# Antibody mutations against a nickel superoxide dismutase maturation protease

The target is a nickel-type superoxide dismutase maturation protease from the Terrabacteria group, possibly just one domain of it.

Target sequence: MLLWLARRRRRFCVTGNSMQPLLQPGDEVLINPRAYARELPRPGDLVVARHPLRPDVQIIKRVTAVQAEQCTLRGDNPLESTDSRTFGPVPLRYITGKVTRRFGA

Starting antibody Fv: VH: QVQLVESGGGLVKPGGSLRLSCAASGFTFSNAWMNWVRQAPGKGLEWVGRIKSKANSYTTDHAAPVKGRFAISRDDSENTLYLQMNSLKTEDTAVYYCTTGIFGDGDGYPPWMDVWGQGTMVTVSS VL: DIQMTQSPSSLSASVGDRVTITCRAGQSVKILLNWYQQKPGKAPKLLIYAASTLQSGVPSRFSGSGSGTDFTLTISSLQREDFATYYCQQDYSGYSFGGGTKVEIK

The predicted pose of the binder on its target:
């Protein structure tokens, strides 16, 4: 059961303060990497995405707008977030999954 | 290609002032949170302070030993970080590095100090 | 400032030894604890971030563990190139460093 669930969902560990107060450093979330196979992200969705300036690194942010194959990403904690206010809109192909559940520390 | 170059170090008497500069190239400086770190000869690393980007209101934070004496600023149009050091003490003698994680807020990757300059030496002595 | 206490301040070990370095934070830093290696005359090099995540290009003999206030860097089999000083550093509130651990090869 747990191994089967692990094959369908990926774990992501929060490592920063940008999504406070909802998420804290050390929190783990489950992401669904197939959430957007047949539908677009919607404003309000919490997603993990590849960083647009360093795609080998993943970030966790909230979608605030979707337009023209791109999305605007924002942290919930603006003073602690580097997001689309800094690096602009992010191509939808960079979204690696939708956050579906969290396991708090 | 990513490069940080510190300058402005030298010899200064106690009570004096000095301004350090850090010239950045090879990345979008205005997006980055920037740090100063120092290392006294033969001693360990000591974080001095950080300045965030415009998107984060340029907020600054300083280590307790330098609060009120040192000020961090930046000029995004010149890709330059500054450290204004006032009321210098002999214990401020160190090599001063500027550092950055370039992309940094730590969410999913570290805002840690990944890129370092070569440092500039500040000597505070009678 | 969050005080970081690192121990030991120095150690001597032989090639092949397991080396353990500890770091204690004066208050919880969650998992926001990094480890750096510095060789003489060089800038520090990031080894481990977020307590346990190995930086790209760093040999797998390096590992990190811990959360909250107590953290450990382990070198499972010390090599000659591991002769260096190691620093912990928190990035939860400010970015303070530990005092360093000098690792000397016997």
């Amino acid at each position: 059961m747990l191994l089967w669930l692990a094959r369908r969902r990926r774990r992501f560990c929060v490592t920063g303060n940008s999504m406070q107060p909802l998420l804290q450093p050390g929190d783990e979330v489950l992401i669904n990497p197939r959430a957007y196979a047949r539908e677009l992200p919607r404003p309000g969705d919490l997603v993990v995405a590849r960083h647009p300036l360093r795609p080998d690194v993943q970030i966790i942010k909230r979608v605030t707008a979707v337009q023209a194959e791109q999305c605007t990403l924002r942290g919930d904690n603006p003073l602690e977030s580097t997001d689309s206010r800094t690096f602009g809109p992010v191509p939808l192909r960079y979204i690696t999954g939708k956050v579906t559940r969290r396991f708090g520390a | 290609q990513v490069q940080l170059v510190e300058s402005g170090g030298g010899l200064v008497k106690p009570g004096g002032s000095l301004r350090l500069s850090c010239a950045a190239s090879g990345f979008t400086f205005s997006n980055a949170w920037m740090n100063w770190v120092r290392q006294a000869p033969g001693k360990g690393l000591e974080w001095v302070g950080r300045i965030k980007s415009k998107a984060n209101s340029y907020t600054t934070d300083h280590a307790a030993p330098v609060k009120g004496r040192f000020a961090i600023s930046r000029d995004d149009s010149e890709n330059t970080l500054y450290l204004q050091m006032n009321s210098l003490k002999t214990e401020d003698t160190a090599v001063y590095y500027c550092t950055t994680g370039i992309f940094g807020d730590g969410d999913g990757y570290p805002p840690w100090m990944d890129v370092w300059g070569q440092g500039t030496m500040v000597t505070v002595s009678s | 400032d969050i005080q970081m206490t690192q121990s030991p301040s120095s150690l001597s070990a032989s090639v092949g030894d397991r080396v353990t370095i500890t770091c204690r934070a004066g208050q919880s830093v969650k998992i926001l604890l990094n480890w750096y290696q510095q060789k003489p005359g060089k800038a520090p090099k990031l080894l481990i971030y977020a307590a346990s995540t190995l930086q790209s290009g760093v040999p797998s003999r390096f590992s990190g563990s811990g959360s909250g206030t107590d953290f450990t860097l382990t070198i499972s089999s010390l090599q000659r190139e591991d002769f260096a000083t190691y620093y912990c550093q928190q990035d939860y509130s400010g970015y303070s460093f530990g005092g360093g651990t000098k690792v000397e090869i016997k």

The site is mostly loops, including target Thr15–Ser18, Pro25 and Pro78–Thr82, bordered by strands and the helical Arg85 and Thr86. Numbering is sequential along each chain.

All structures and binding outcomes here come from a model, and none is measured. Each round mutates the parent, the best design so far, and is compared with it.

## Heavy-chain Gly106Lys and Asp107Leu

These CDR-H3 mutations are predicted to be strongly deleterious. In the parent, the Gly106 backbone hydrogen-bonds to target Thr15 and Gly16, and Asp107 to target Gly16 and Ser18. The variant has no reliable pose. Crowding and lost polar bonds are both plausible causes.

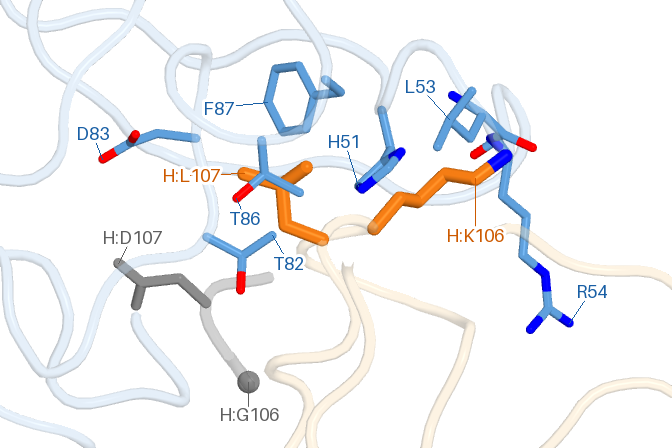
Heavy-chain Gly106Lys and Asp107Leu near target His51, Thr82 and Asp83, with old side chains gray, new ones orange and target residues blue. Throughout, dashed lines are the polar contacts of just the one model drawn; a bond that most other predictions lack is treated as absent in the text.

## Heavy-chain Asn56Gly and Asp114Val

The predicted effect is strongly deleterious. Asn56 in CDR-H2 hydrogen-bonds to the target backbone at Pro78, Leu79 and Ser81, whereas Asp114 in CDR-H3 only grazes target Arg54. Losing the amide may explain why the model cannot place the variant, though neither mutation is tested alone.

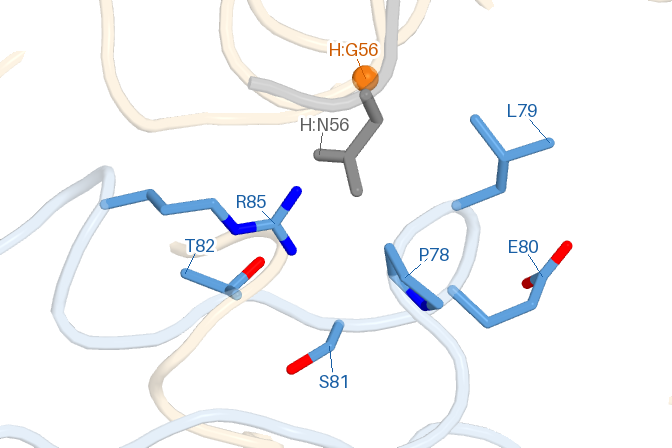
Heavy-chain Asn56Gly beside target Pro78, Leu79 and Ser81.

## Heavy-chain Gly104Lys and light-chain Tyr92Arg

This pair is predicted to be strongly deleterious. Gly104 in CDR-H3 only brushes target Thr82, as Tyr92 in CDR-L3 does target Asn17. Such faint contacts do not explain why no convincing pose remains.

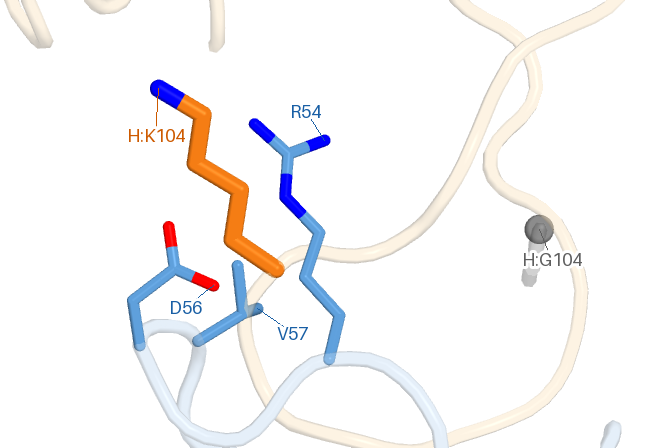
Heavy-chain Gly104Lys near target Arg54, Asp56 and Val57.

## Heavy-chain Thr59His and light-chain Tyr92Gly

Together these are predicted to be beneficial, and the variant becomes the parent. Thr59 in CDR-H2 has no lasting contact, but the larger histidine ring reaches target Leu79 and packs against it. Light-chain Gly92, like the tyrosine, merely skims target Asn17.

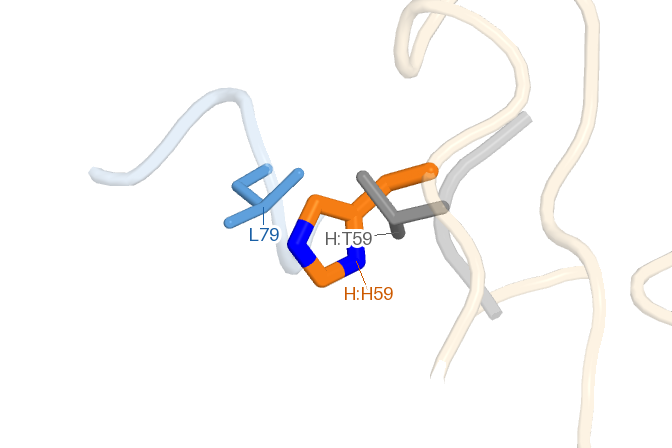
Heavy-chain Thr59His beside target Leu79.

## Heavy-chain Lys52Gly and Tyr109Phe

The model predicts a strongly deleterious effect. Lys52 in CDR-H2 forms a salt bridge with target Glu80 and hydrogen-bonds to the target Leu79 backbone. Tyr109 in CDR-H3 lies against target Arg54 and Val57 and hydrogen-bonds to the arginine. Removing the charge, the hydroxyl or both may be what leaves the pose uncertain.

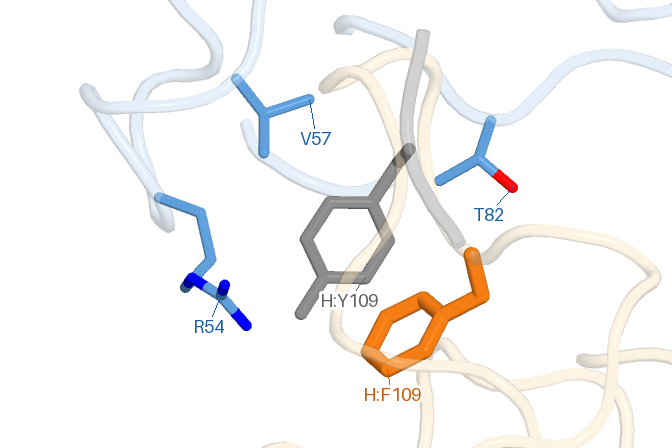
Heavy-chain Tyr109Phe near target Arg54, Val57 and Thr82.

## Light-chain Leu32Phe and Ala50Asp

These mutations are predicted to be strongly deleterious. Leu32 in CDR-L1 rests on target Pro25, and Ala50 in CDR-L2 on target Thr15. No dependable pose emerges, perhaps because a rigid ring or a partly buried carboxylate fits this patch poorly.

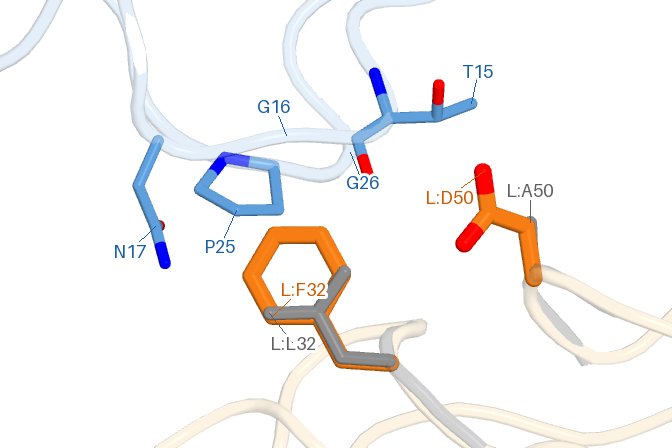
Light-chain Leu32Phe and Ala50Asp near target Thr15 and Pro25.

## Heavy-chain Gly108Leu

This CDR-H3 mutation is predicted to be neutral, so the parent stays. Leucine keeps the backbone bond to target Thr15, adds one to target Gln58, and packs against a largely hydrophobic target patch including Phe12, Val14, Val48 and Ile60. Neighbouring heavy-chain Asp107 rearranges its contacts, which may offset the extra packing.

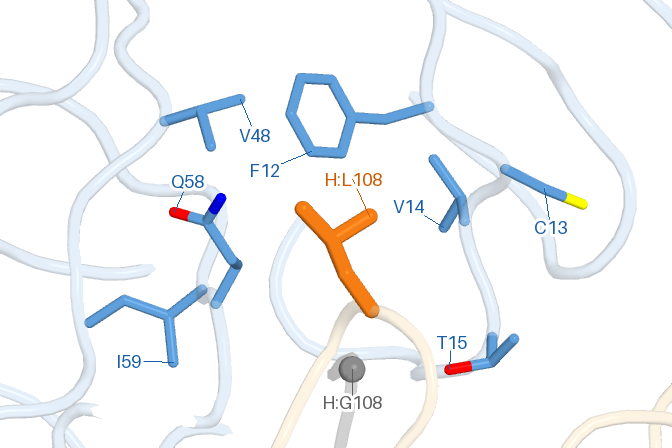
Heavy-chain Gly108Leu among target Phe12, Val14, Val48 and Gln58.

## Heavy-chain Gly104Asn

The prediction is neutral, and the mutation is not kept. Like glycine, asparagine scarcely touches target Thr82. Hydrogen bonds from heavy-chain Asp105 to target Thr82 and light-chain Lys30 to target Gln24 disappear at no evident cost.

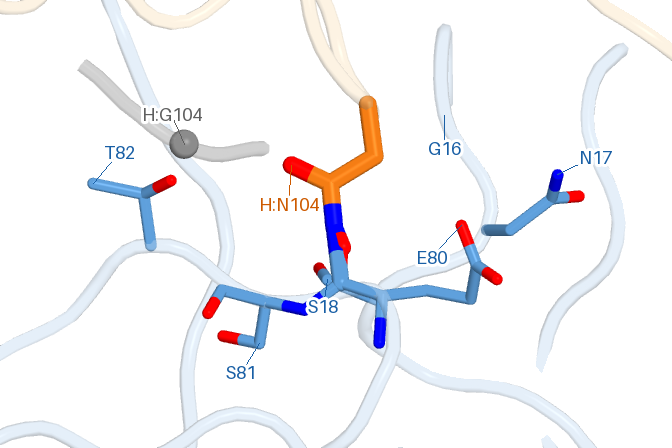
Heavy-chain Gly104Asn near target Asn17, Ser81 and Thr82.

## Light-chain Ile31Arg

Arginine at this CDR-L1 position is predicted to be strongly deleterious. It trades isoleucine's packing on target Thr15, Pro25 and Gly26 for a salt bridge with target Glu28, and some heavy-chain contacts are lost too. The charge pair apparently cannot replace a close nonpolar fit.

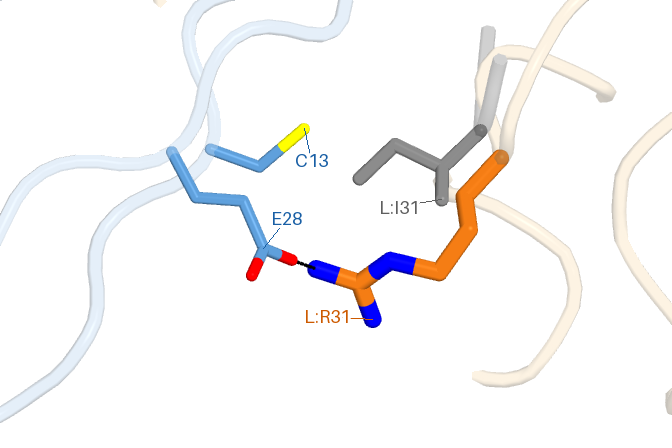
Light-chain Ile31Arg near target Cys13 and Glu28.

## Heavy-chain His59Thr

This reversion is predicted to be deleterious, so histidine stays. Threonine gives up the packing on target Leu79. Because light-chain Gly92 is unchanged, the comparison isolates a contribution from heavy-chain His59.

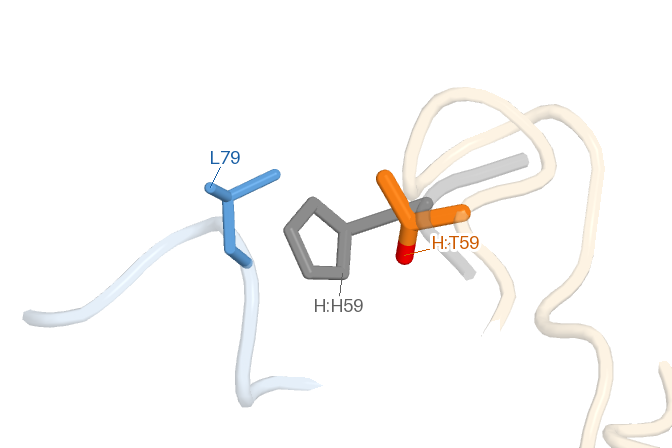
Heavy-chain His59Thr beside target Leu79.

## Heavy-chain Asp105His and light-chain Leu32Gly

A strongly deleterious outcome is predicted. In the parent, the backbone of Asp105 in CDR-H3 hydrogen-bonds to target Thr82, while Leu32 leans on target Pro25. The variant cannot be placed reliably, and either the altered loop or the lost packing could be responsible.

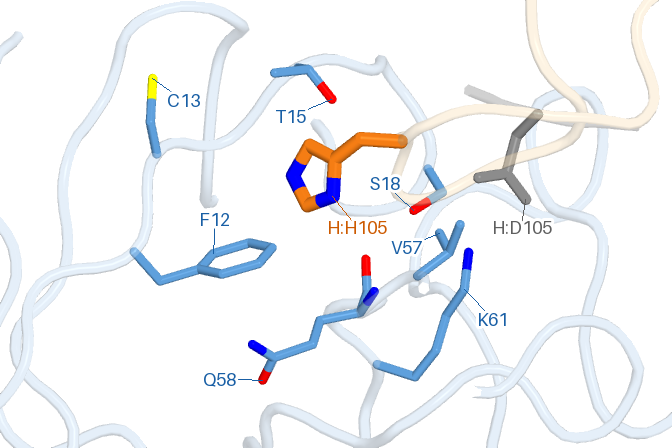
Heavy-chain Asp105His near target Thr15, Ser18 and Lys61.

## Light-chain Ile31Ser

Serine is predicted to be strongly deleterious. Small and polar, it probably cannot cover target Thr15, Pro25 and Gly26 as isoleucine does, and no credible pose results. Along with the arginine variant, this suggests a need for nonpolar bulk here.

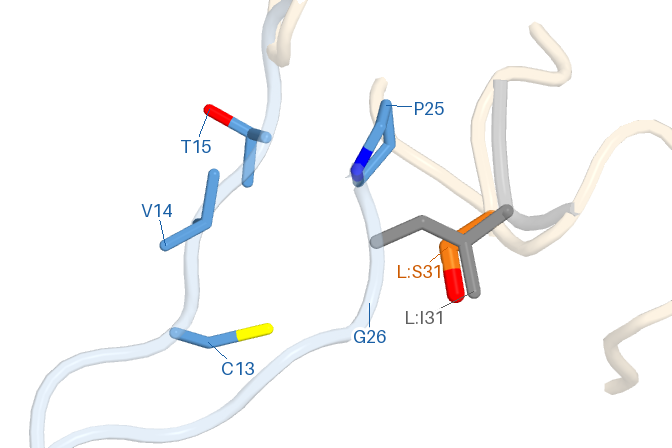
Light-chain Ile31Ser near target Thr15, Pro25 and Gly26.

## Heavy-chain Asn31Ala

This CDR-H1 mutation is predicted to be beneficial and is carried forward. Asparagine packs on target Thr86, while alanine only brushes target Leu53, Thr82 and Thr86. The gain may be indirect, since heavy-chain Ala55 and Asn56 recover hydrogen bonds to target Arg85 and Leu79, respectively.

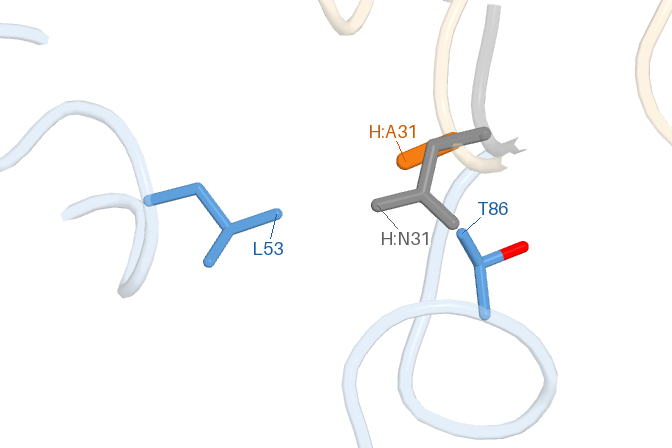
Heavy-chain Asn31Ala near target Leu53 and Thr86.

## Heavy-chain Trp112Gly

The model rates this CDR-H3 mutation as beneficial, making it part of the parent. Neither residue holds a contact with the target. Heavy-chain Asp107 gains a hydrogen bond to the target Ile60 backbone while heavy-chain Asn56 lets go of target Leu79, so removing the indole may let the loop settle differently.

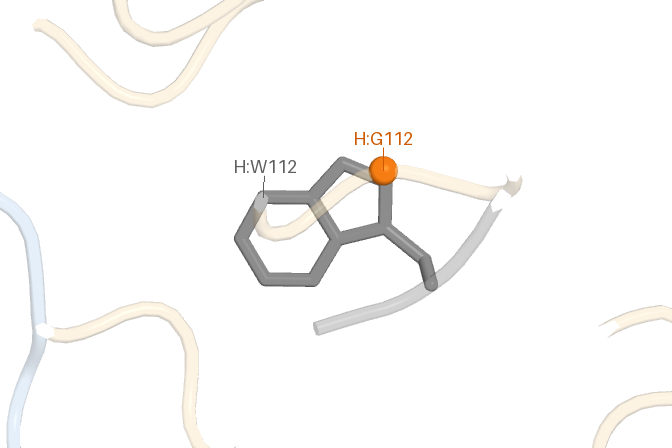
Heavy-chain Trp112Gly, with no target residue close enough to draw.

## Heavy-chain Asp105Glu

This mutation is predicted to be deleterious. In the current parent, aspartate forms a salt bridge with target Lys61, packs on target Ser81 and Thr82, and hydrogen-bonds to the Thr82 backbone. Glutamate makes only a backbone bond to target Thr15. The charge is unchanged, so side-chain length seems to matter.

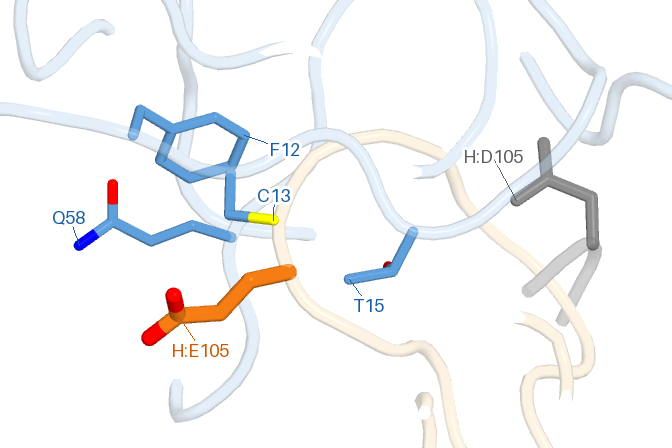
Heavy-chain Asp105Glu near target Phe12, Thr15 and Gln58.

## Heavy-chain Ala31His and Ser53Val, light-chain Ala50His

The combination is predicted to be beneficial and is kept. Where alanine made glancing contact, heavy-chain His31 packs on target Leu53, Thr86 and Phe87 and hydrogen-bonds to the Thr86 backbone. Val53 in CDR-H2 grazes target Thr86 as serine does, and light-chain His50 takes over the packing on target Thr15. His31 changes the contacts most, but its share of the gain is not isolated.

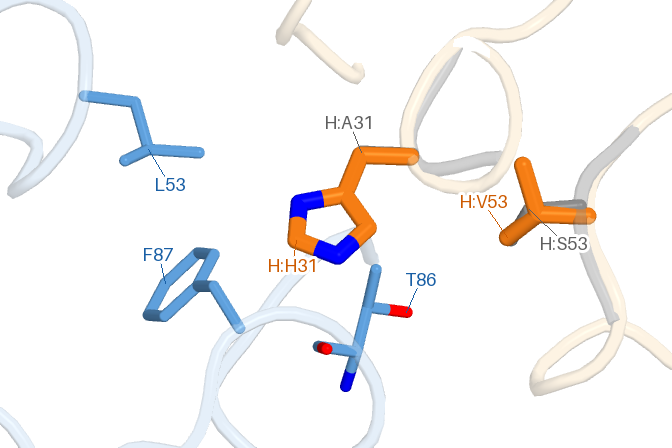
Heavy-chain Ala31His and Ser53Val near target Leu53, Thr86 and Phe87.

## The resulting design

This last variant is the best overall, with a confidently modelled interface and a large predicted improvement over the start. It carries heavy-chain Asn31His, Ser53Val, Thr59His and Trp112Gly, and light-chain Ala50His and Tyr92Gly.

Final sequence: VH: QVQLVESGGGLVKPGGSLRLSCAASGFTFSHAWMNWVRQAPGKGLEWVGRIKVKANSYHTDHAAPVKGRFAISRDDSENTLYLQMNSLKTEDTAVYYCTTGIFGDGDGYPPGMDVWGQGTMVTVSS VL: DIQMTQSPSSLSASVGDRVTITCRAGQSVKILLNWYQQKPGKAPKLLIYHASTLQSGVPSRFSGSGSGTDFTLTISSLQREDFATYYCQQDGSGYSFGGGTKVEIK

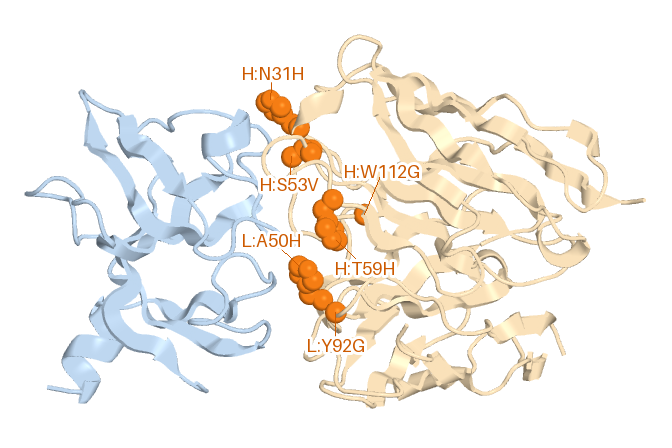
The final complex, with the target pale blue, the antibody pale orange and side chains that differ from the start as orange spheres.

## What this target wants

The predictions favor a polar CDR-H3 core: short carboxylates at heavy-chain 105 and 107 beside target Lys61, with the backbone of heavy-chain 106 and 108 bonded to target Thr15. Heavy-chain Phe103 and Tyr109 add aromatic packing around target Arg54.

At the target's Pro78–Ser81 loop, the favored design has a positive charge at heavy-chain 52, an amide at 56 and a histidine ring at 59. It also places heavy-chain His31 by target Thr86 and prefers glycine to tryptophan at heavy-chain 112. Around target Thr15 and Pro25, the predictions favor aliphatic side chains at light-chain 31 and 32.

They argue against arginine or serine at light-chain 31 and against lengthening heavy-chain Asp105. Removing the polar groups of heavy-chain 52, 56, 107 or 109 also looks risky, though each is tested only in a pair. Extra contacts alone, as with heavy-chain Leu108, need not improve predicted binding.